Student: The target is archaeal ribonuclease P protein component 2.

Target sequence: MKDKPLPKSLREKKRYIAFQAYGQGIDQKAIGKAIYTSAGRLLGRLEMAKAGISIITFDEKTKKGILRVSTKYADHAKASLLFIQSIDDQETIVHSLVSSGMLKKAKAVLV

Starting binder sequence: QFSIKRIIEFFLDLLKEDGSGDSEVVVELAEELLENFNPDNFKNKEFRDLYPENILDELEGLAKVYLPEAGRERFYKELEELIDQ

The predicted pose of the binder on its target:
Amino acid sequence: MKDKPLPKSLREKKRYIAFQAYGQGIDQKAIGKAIYTSAGRLLGRLEMAKAGISIITFDEKTKKGILRVSTKYADHAKASLLFIQSIDDQETIVHSLVSSGMLKKAKAVLV
Amino acid sequence: QFSIKRIIEFFLDLLKEDGSGDSEVVVELAEELLENFNPDNFKNKEFRDLYPENILDELEGLAKVYLPEAGRERFYKELEELIDQ
């Protein structure tokens, strides 16, 4: 698996960031919108397209999830979590649990 | 006790001191955070138990993106000192 990537000059490296949210009634659409909105404020539209942020999974009961982002923008994605303050007028805090180039390692903290 | 407010204020001071280039957006966001993030006003008790150790990666990311190396080193030292108290 990990030994079959395209040549380095032709591929983008990705980071998986496992995160924890605190708040009431957060679903995957809401946390995704909050993350995109915060990162978009930091990066702007052009850099957001390059960052390629996507929500891989989100458990609405535990409020833990995983986002994927281009490695060049992983620190921006982490910083953007700090600036999420509310979702649907409910106080919200989001922080990372682990950052890894391996999805398996990020998924391990969701159990 | 250590306050997330105090560390964000220190971050802003470092940005102003170092004269970093394109930091206007992060200054606006940090000032907005300071206005809205008030542990004494949290209605949810989970938020009252949040400590800087819970957001270390976010604080490190913030420093890595927006502070030059010298300011980043000072930020990390201050953060470690505040946590160790």

Tutor: The structures and the effect of each substitution all come from computation, not measurement.

Student: In the first trial, is the effect of F to R at binder position 37 on affinity positive, negative, or null?

Tutor: Positive, by prediction. F37, in the binder's second helix, has no lasting contact with the target, whereas arginine hydrogen-bonds to the backbone of target I84 and T92. Its long side chain ends in donors suited to backbone carbonyls, which probably explains the gain. Binder Y51 also settles against target I93. The R37 design becomes the incumbent.

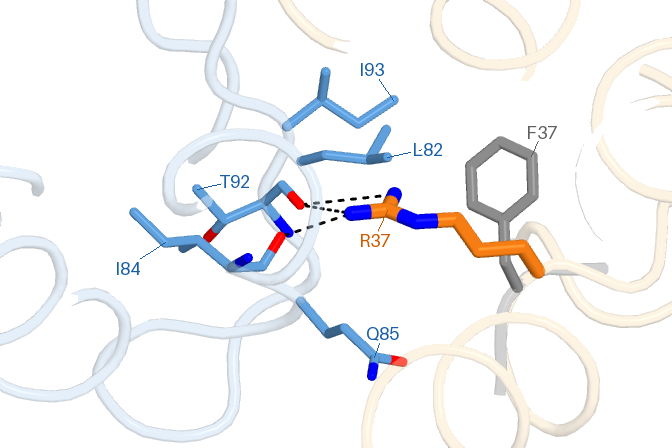
F to R at position 37, with the old side chain gray, the new one orange, and target L82, I84, Q85, T92 and I93 blue. Here and below, any dashes link polar atoms that lie close in one sampled model; some don't hold up in repeat predictions, and the text doesn't count them.

Student: Does G to A at position 61 hurt binding?

Tutor: No, it is predicted to help. Glycine, in the third helix, only grazes target D75 and A79. Alanine rests against target D75 and K78, and binder L59 picks up target L82. The added methyl group may fill a small gap while steadying the helix. A61 is carried forward.

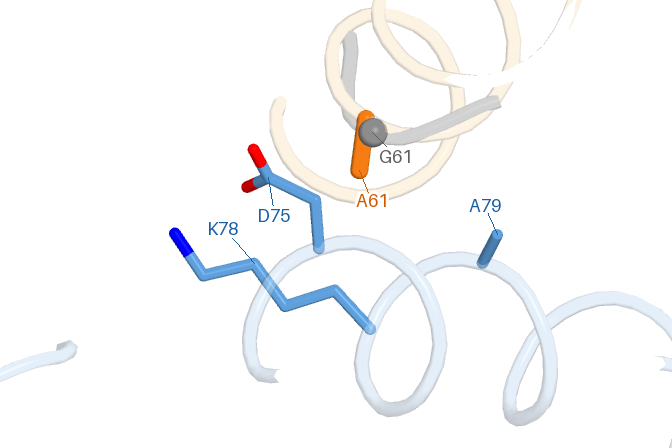
G to A at position 61, beside target D75, K78 and A79.

Student: What's the binding verdict on K to R at position 64?

Tutor: Indifferent: no real predicted change. Both side chains lie against target D75 and form a salt bridge with it. Arginine also brings its charge near the positive target K78, which may cancel any advantage. The incumbent keeps K64.

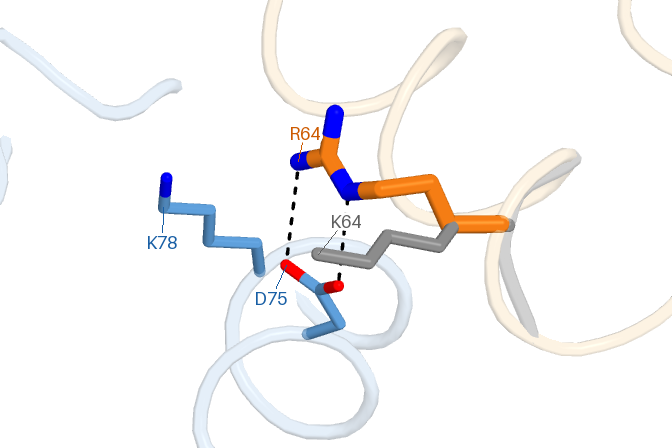
K to R at position 64, with target D75 and K78.

Student: Is L to K at position 33 an upgrade?

Tutor: No, a large predicted downgrade. Leucine, in the second helix, sits against target F83. Lysine trades that for hydrogen bonds to the backbone of target L82 and I84, while binder R37 loses its own backbone bonds. Binder E46 gains contacts elsewhere, but these apparently cannot make up for putting a charge on a hydrophobic patch. L33 stays.

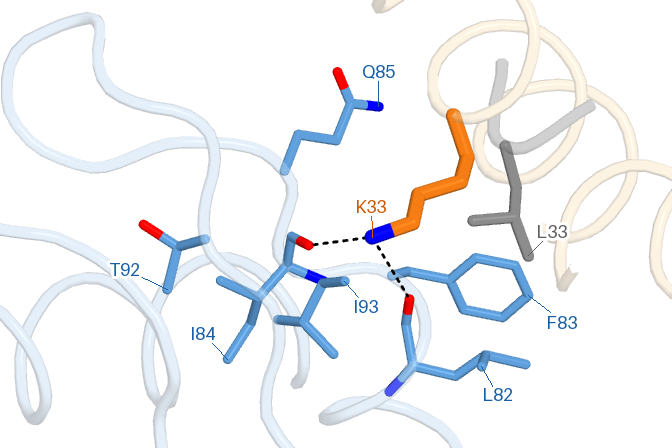
L to K at position 33, among target L82, F83, I84 and Q85.

Student: In the computational model, does Y to N at position 51 tighten or loosen the complex?

Tutor: It loosens the modelled complex. Tyrosine reaches from the third helix to target I93, while the smaller, polar asparagine makes no stable contact. Binder N44 also loses its backbone hydrogen bond to target E91. The ring probably helps seat this region, and Y51 is retained.

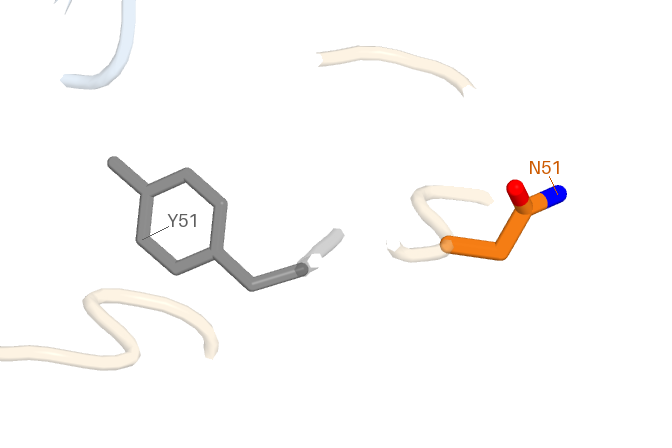
Y to N at position 51, with the old binder overlaid on the new pose and no target residue near enough to draw.

Student: Is the effect of L to A at position 29 on affinity positive, negative, or null?

Tutor: Null, as predicted here. Leucine touches target R41, L42 and F83, and alanine keeps only F83. However, binder V25 now leans on target R41 and binder E28 forms a salt bridge with it, so neighbors may compensate. The incumbent is unchanged.

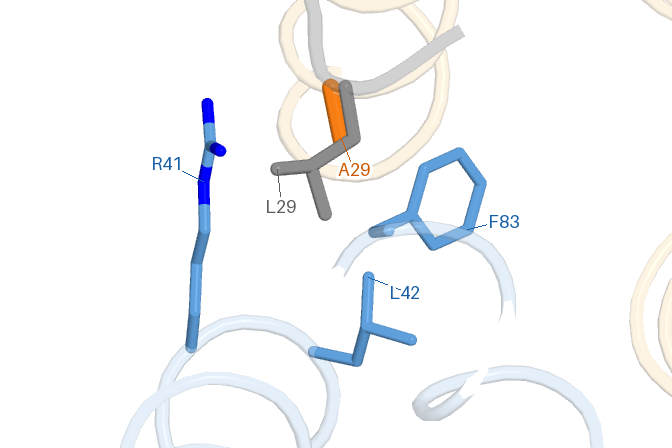
L to A at position 29, with target R41, L42 and F83.

Student: Does N to T at position 54 hurt binding?

Tutor: No, it helps in the model. Both residues lie against target H95 and make a backbone hydrogen bond to it, while binder F42 loses contact with target I93 after the substitution. These contacts don't explain the gain. The T54 design is the new incumbent.

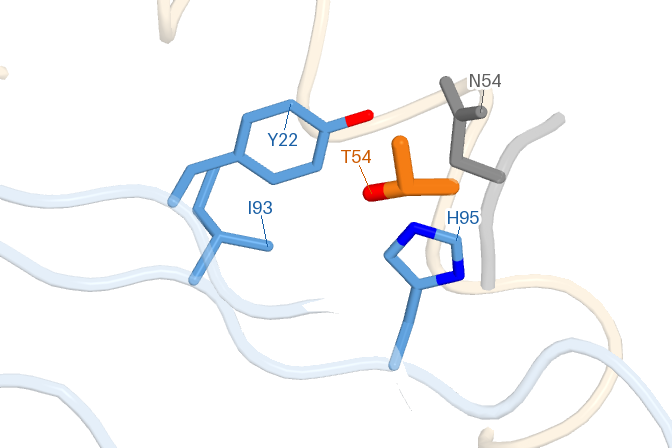
N to T at position 54, near target Y22, I93 and H95.

Student: With T54 in place, what's the verdict on K to R at position 64?

Tutor: Indifferent again, with predicted binding about the same. Arginine preserves the packing and salt bridge with target D75, and still sits near the like charge of target K78. Either positive residue seems to serve, and K64 remains.

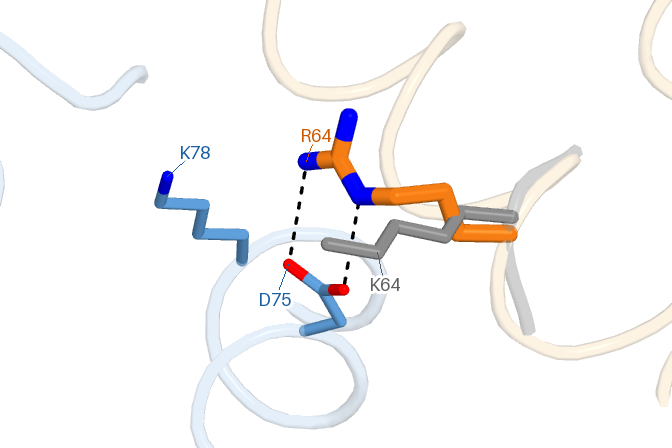
K to R at position 64, beside target D75 and K78.

Student: Is L to V at position 33 an upgrade?

Tutor: No, the prediction is a severe downgrade. In this incumbent, leucine spans target L82, F83 and Q85. Valine reaches only F83, and binder E58 loses contact with target L82. Taken with the lysine trial, this suggests that the site needs leucine's reach and shape as well as its hydrophobicity. L33 is kept.

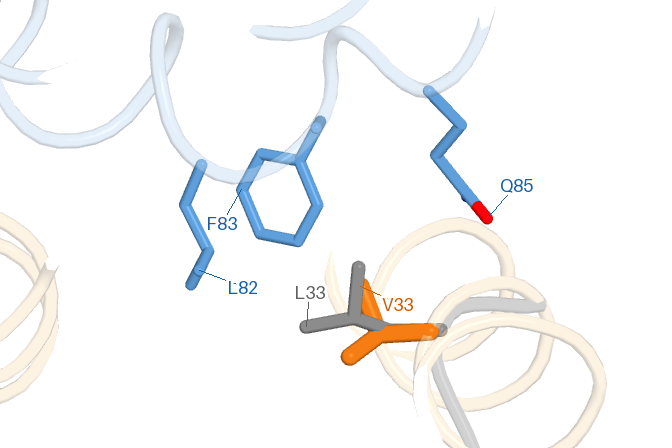
L to V at position 33, with target L82, F83 and Q85.

Student: Does E to Q at position 53 tighten or loosen the modelled complex?

Tutor: Neither; it is essentially unchanged. This third-helix position has no persistent target contact with either residue, so its charge probably matters little to the interface. The incumbent stands.

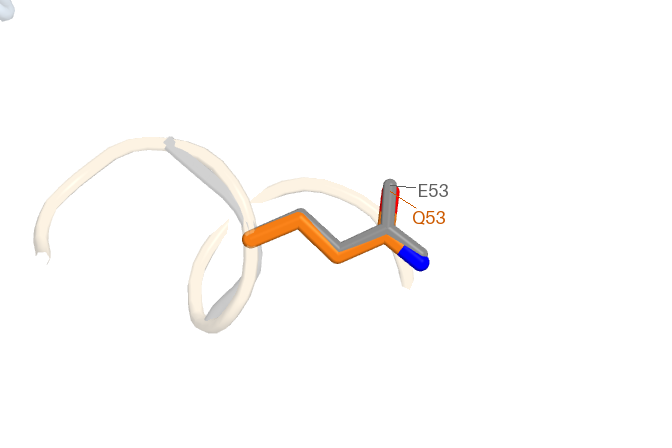
E to Q at position 53, with no target residue close enough to show.

Student: Is the effect of L to A at position 34 positive, negative, or null?

Tutor: Null for predicted affinity. Although it is next to binder L33, neither leucine nor alanine here steadily engages the target. Consecutive residues in a helix point in different directions, so they can have very different roles. L34 stays.

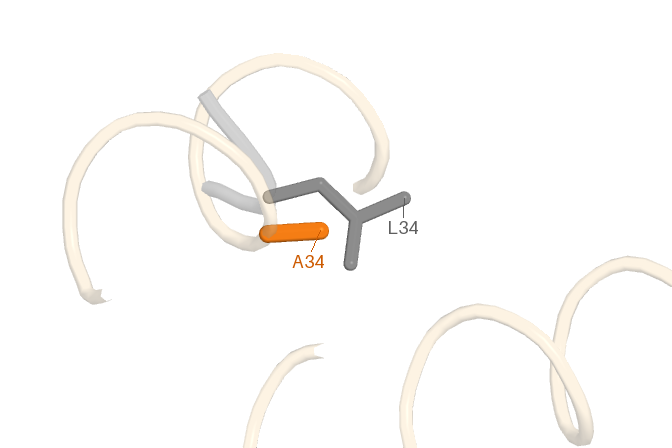
L to A at position 34, with no target residue within drawing range.

Student: Does R to D at position 37 hurt binding?

Tutor: Yes, it hurts predicted binding. Arginine bonds to the backbone of target I84 and T92 and lies along Q85, and aspartate keeps none of this. It is short and cannot donate hydrogen bonds to carbonyls, a likely reason for the loss. Binder K43 also loses its backbone bond to target E91. R37 is retained.

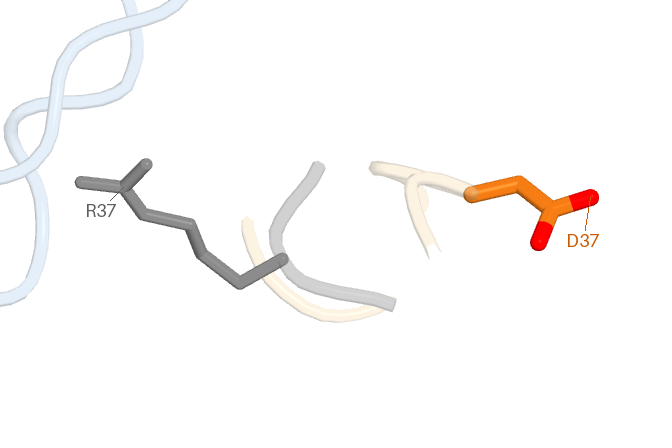
R to D at position 37, with the old binder overlaid on the new pose and no target residue near enough to draw.

Student: What's the binding verdict on F to I at position 42?

Tutor: Unfavorable: weaker predicted binding. Both versions of this loop residue merely brush target E91, so the contacts offer no explanation. The ring might support the binder's own loop, but that is conjecture. The incumbent keeps F42.

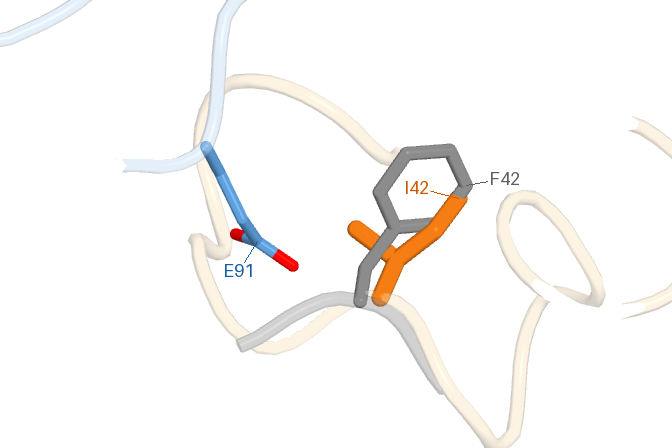
F to I at position 42, near target E91.

Student: Is L to A at position 62 an upgrade?

Tutor: No, a downgrade in the model. Leucine extends from the third helix onto target A79 and F83, whereas alanine only skims A79. Binder A61 also loses its packing against target A79. Shortening the side chain probably leaves this hydrophobic patch underfilled, and L62 stays.

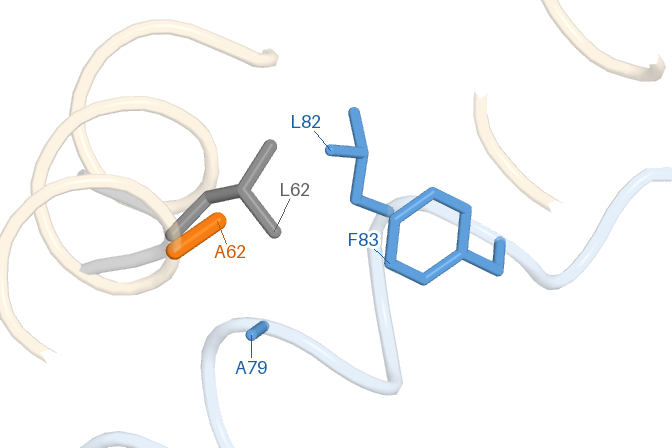
L to A at position 62, with target A79, L82 and F83.

Student: Does R to F at position 37 tighten or loosen the complex?

Tutor: It greatly loosens the modelled complex. Restoring the starting residue removes the hydrogen bonds to target I84 and T92 and the contact with Q85. Since neither an aromatic ring nor an acid replaces arginine, its combination of length and hydrogen-bond donors appears to be what counts. R37 remains.

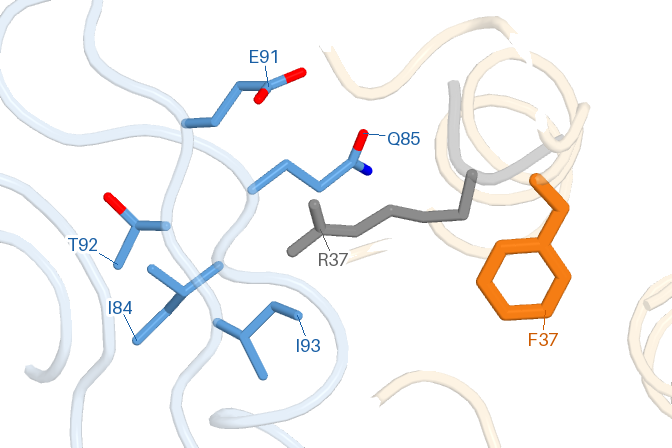
R to F at position 37, with target I84, Q85, E91, T92 and I93.

Student: Is the effect of V to A at position 65 on affinity positive, negative, or null?

Tutor: The computed effect is null. Alanine still meets target D75 and H76, as valine does, and binder Y66 gains contact with target H76. A smaller side chain seems sufficient, but the incumbent keeps V65.

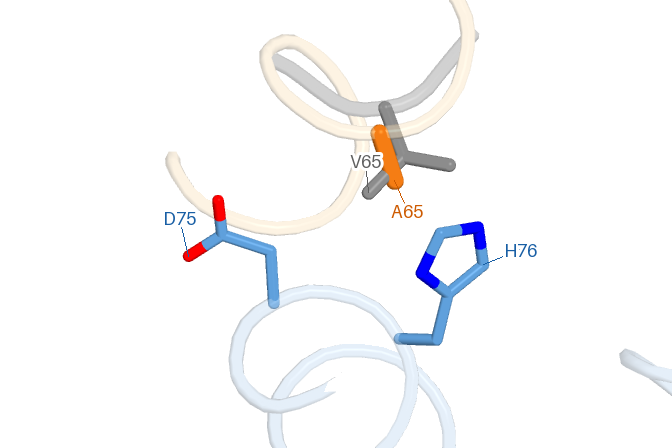
V to A at position 65, beside target D75 and H76.

Student: Does E to Q at position 32 hurt binding?

Tutor: No, predicted binding is essentially unchanged. Glutamate's salt bridge with target R41 gives way to glancing contacts with R41 and Q85, while binder V26 gains target F83. Salt bridges exposed to water often contribute little, which may be the case here. E32 stays.

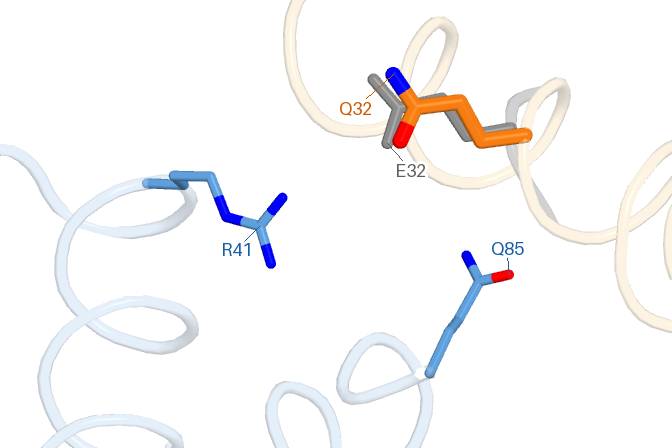
E to Q at position 32, with target R41 and Q85.

Student: What's the binding verdict on N to F at position 36?

Tutor: Unfavorable: binding is expected to weaken. Both residues rest against target Q85, but only asparagine hydrogen-bonds to it. Binder T54 also loses its backbone bond to target H95. A polar partner seems to suit the target's glutamine better than added bulk, and N36 is kept.

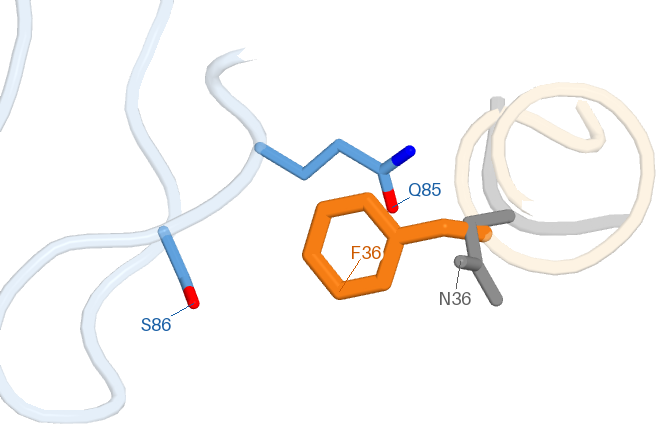
N to F at position 36, beside target Q85 and S86.

Student: Is F to I at position 47 an upgrade?

Tutor: No, a predicted downgrade. Isoleucine touches the same target residues as phenylalanine: Y22, E91, T92 and I93. Elsewhere, despite some new contacts, binder L33 and Y51 lose target L82 and I93 respectively, and binder N36 loses its hydrogen bond to target Q85. The broad ring may seat the whole interface better. F47 stays.

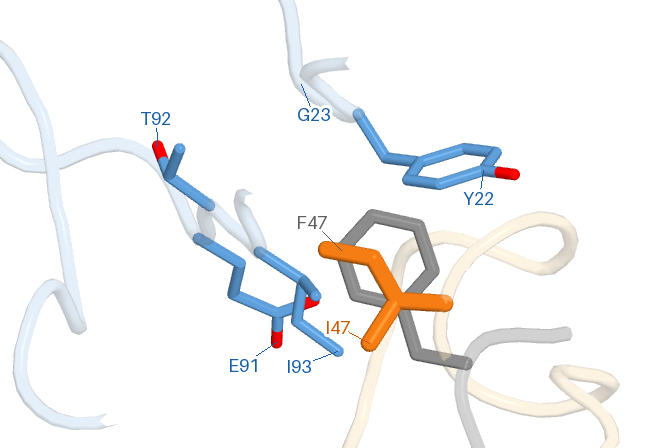
F to I at position 47, among target Y22, G23, E91, T92 and I93.

Student: Which design comes out best overall?

Tutor: The incumbent carrying F to R at position 37, G to A at position 61 and N to T at position 54. It is predicted to be far better than the start, and its interface is modelled with confidence.

Final binder sequence: QFSIKRIIEFFLDLLKEDGSGDSEVVVELAEELLENRNPDNFKNKEFRDLYPETILDELEALAKVYLPEAGRERFYKELEELIDQ

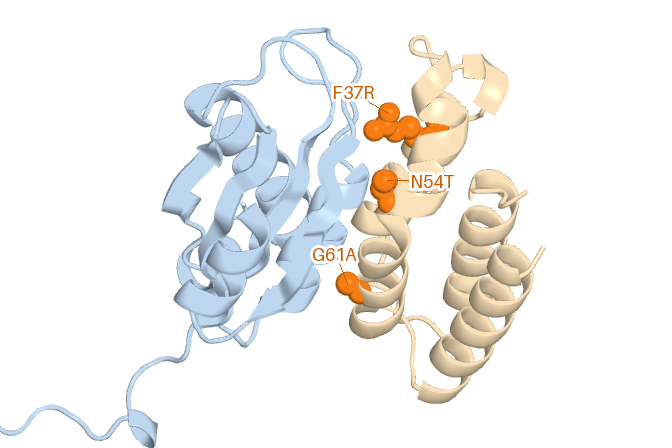
The final complex, with the target pale blue, the binder pale orange and the side chains that differ from the start as orange spheres.

Student: What does this target want from a binder?

Tutor: The predictions favor full-sized hydrophobic side chains over target A79, L82 and F83, supplied by binder L33 and L62, and aromatic rings near target I93, supplied by F47 and Y51. They also favor well-placed hydrogen bonds, above all from binder R37 to the backbone of target I84 and T92, and from binder N36 to target Q85. Alanine is preferred over glycine at binder position 61, while T54 and F42 are favored for reasons the contacts leave open.

On the binder, position 64 accepts either lysine or arginine, and the substitutions tried at 29, 32, 34, 53 and 65 make little difference. The predictions argue most strongly against lysine or valine at 33 and phenylalanine at 37. They also discourage an acid at 37, a bulky ring at 36, trimming 62 to alanine, and giving up the rings at 42, 47 and 51.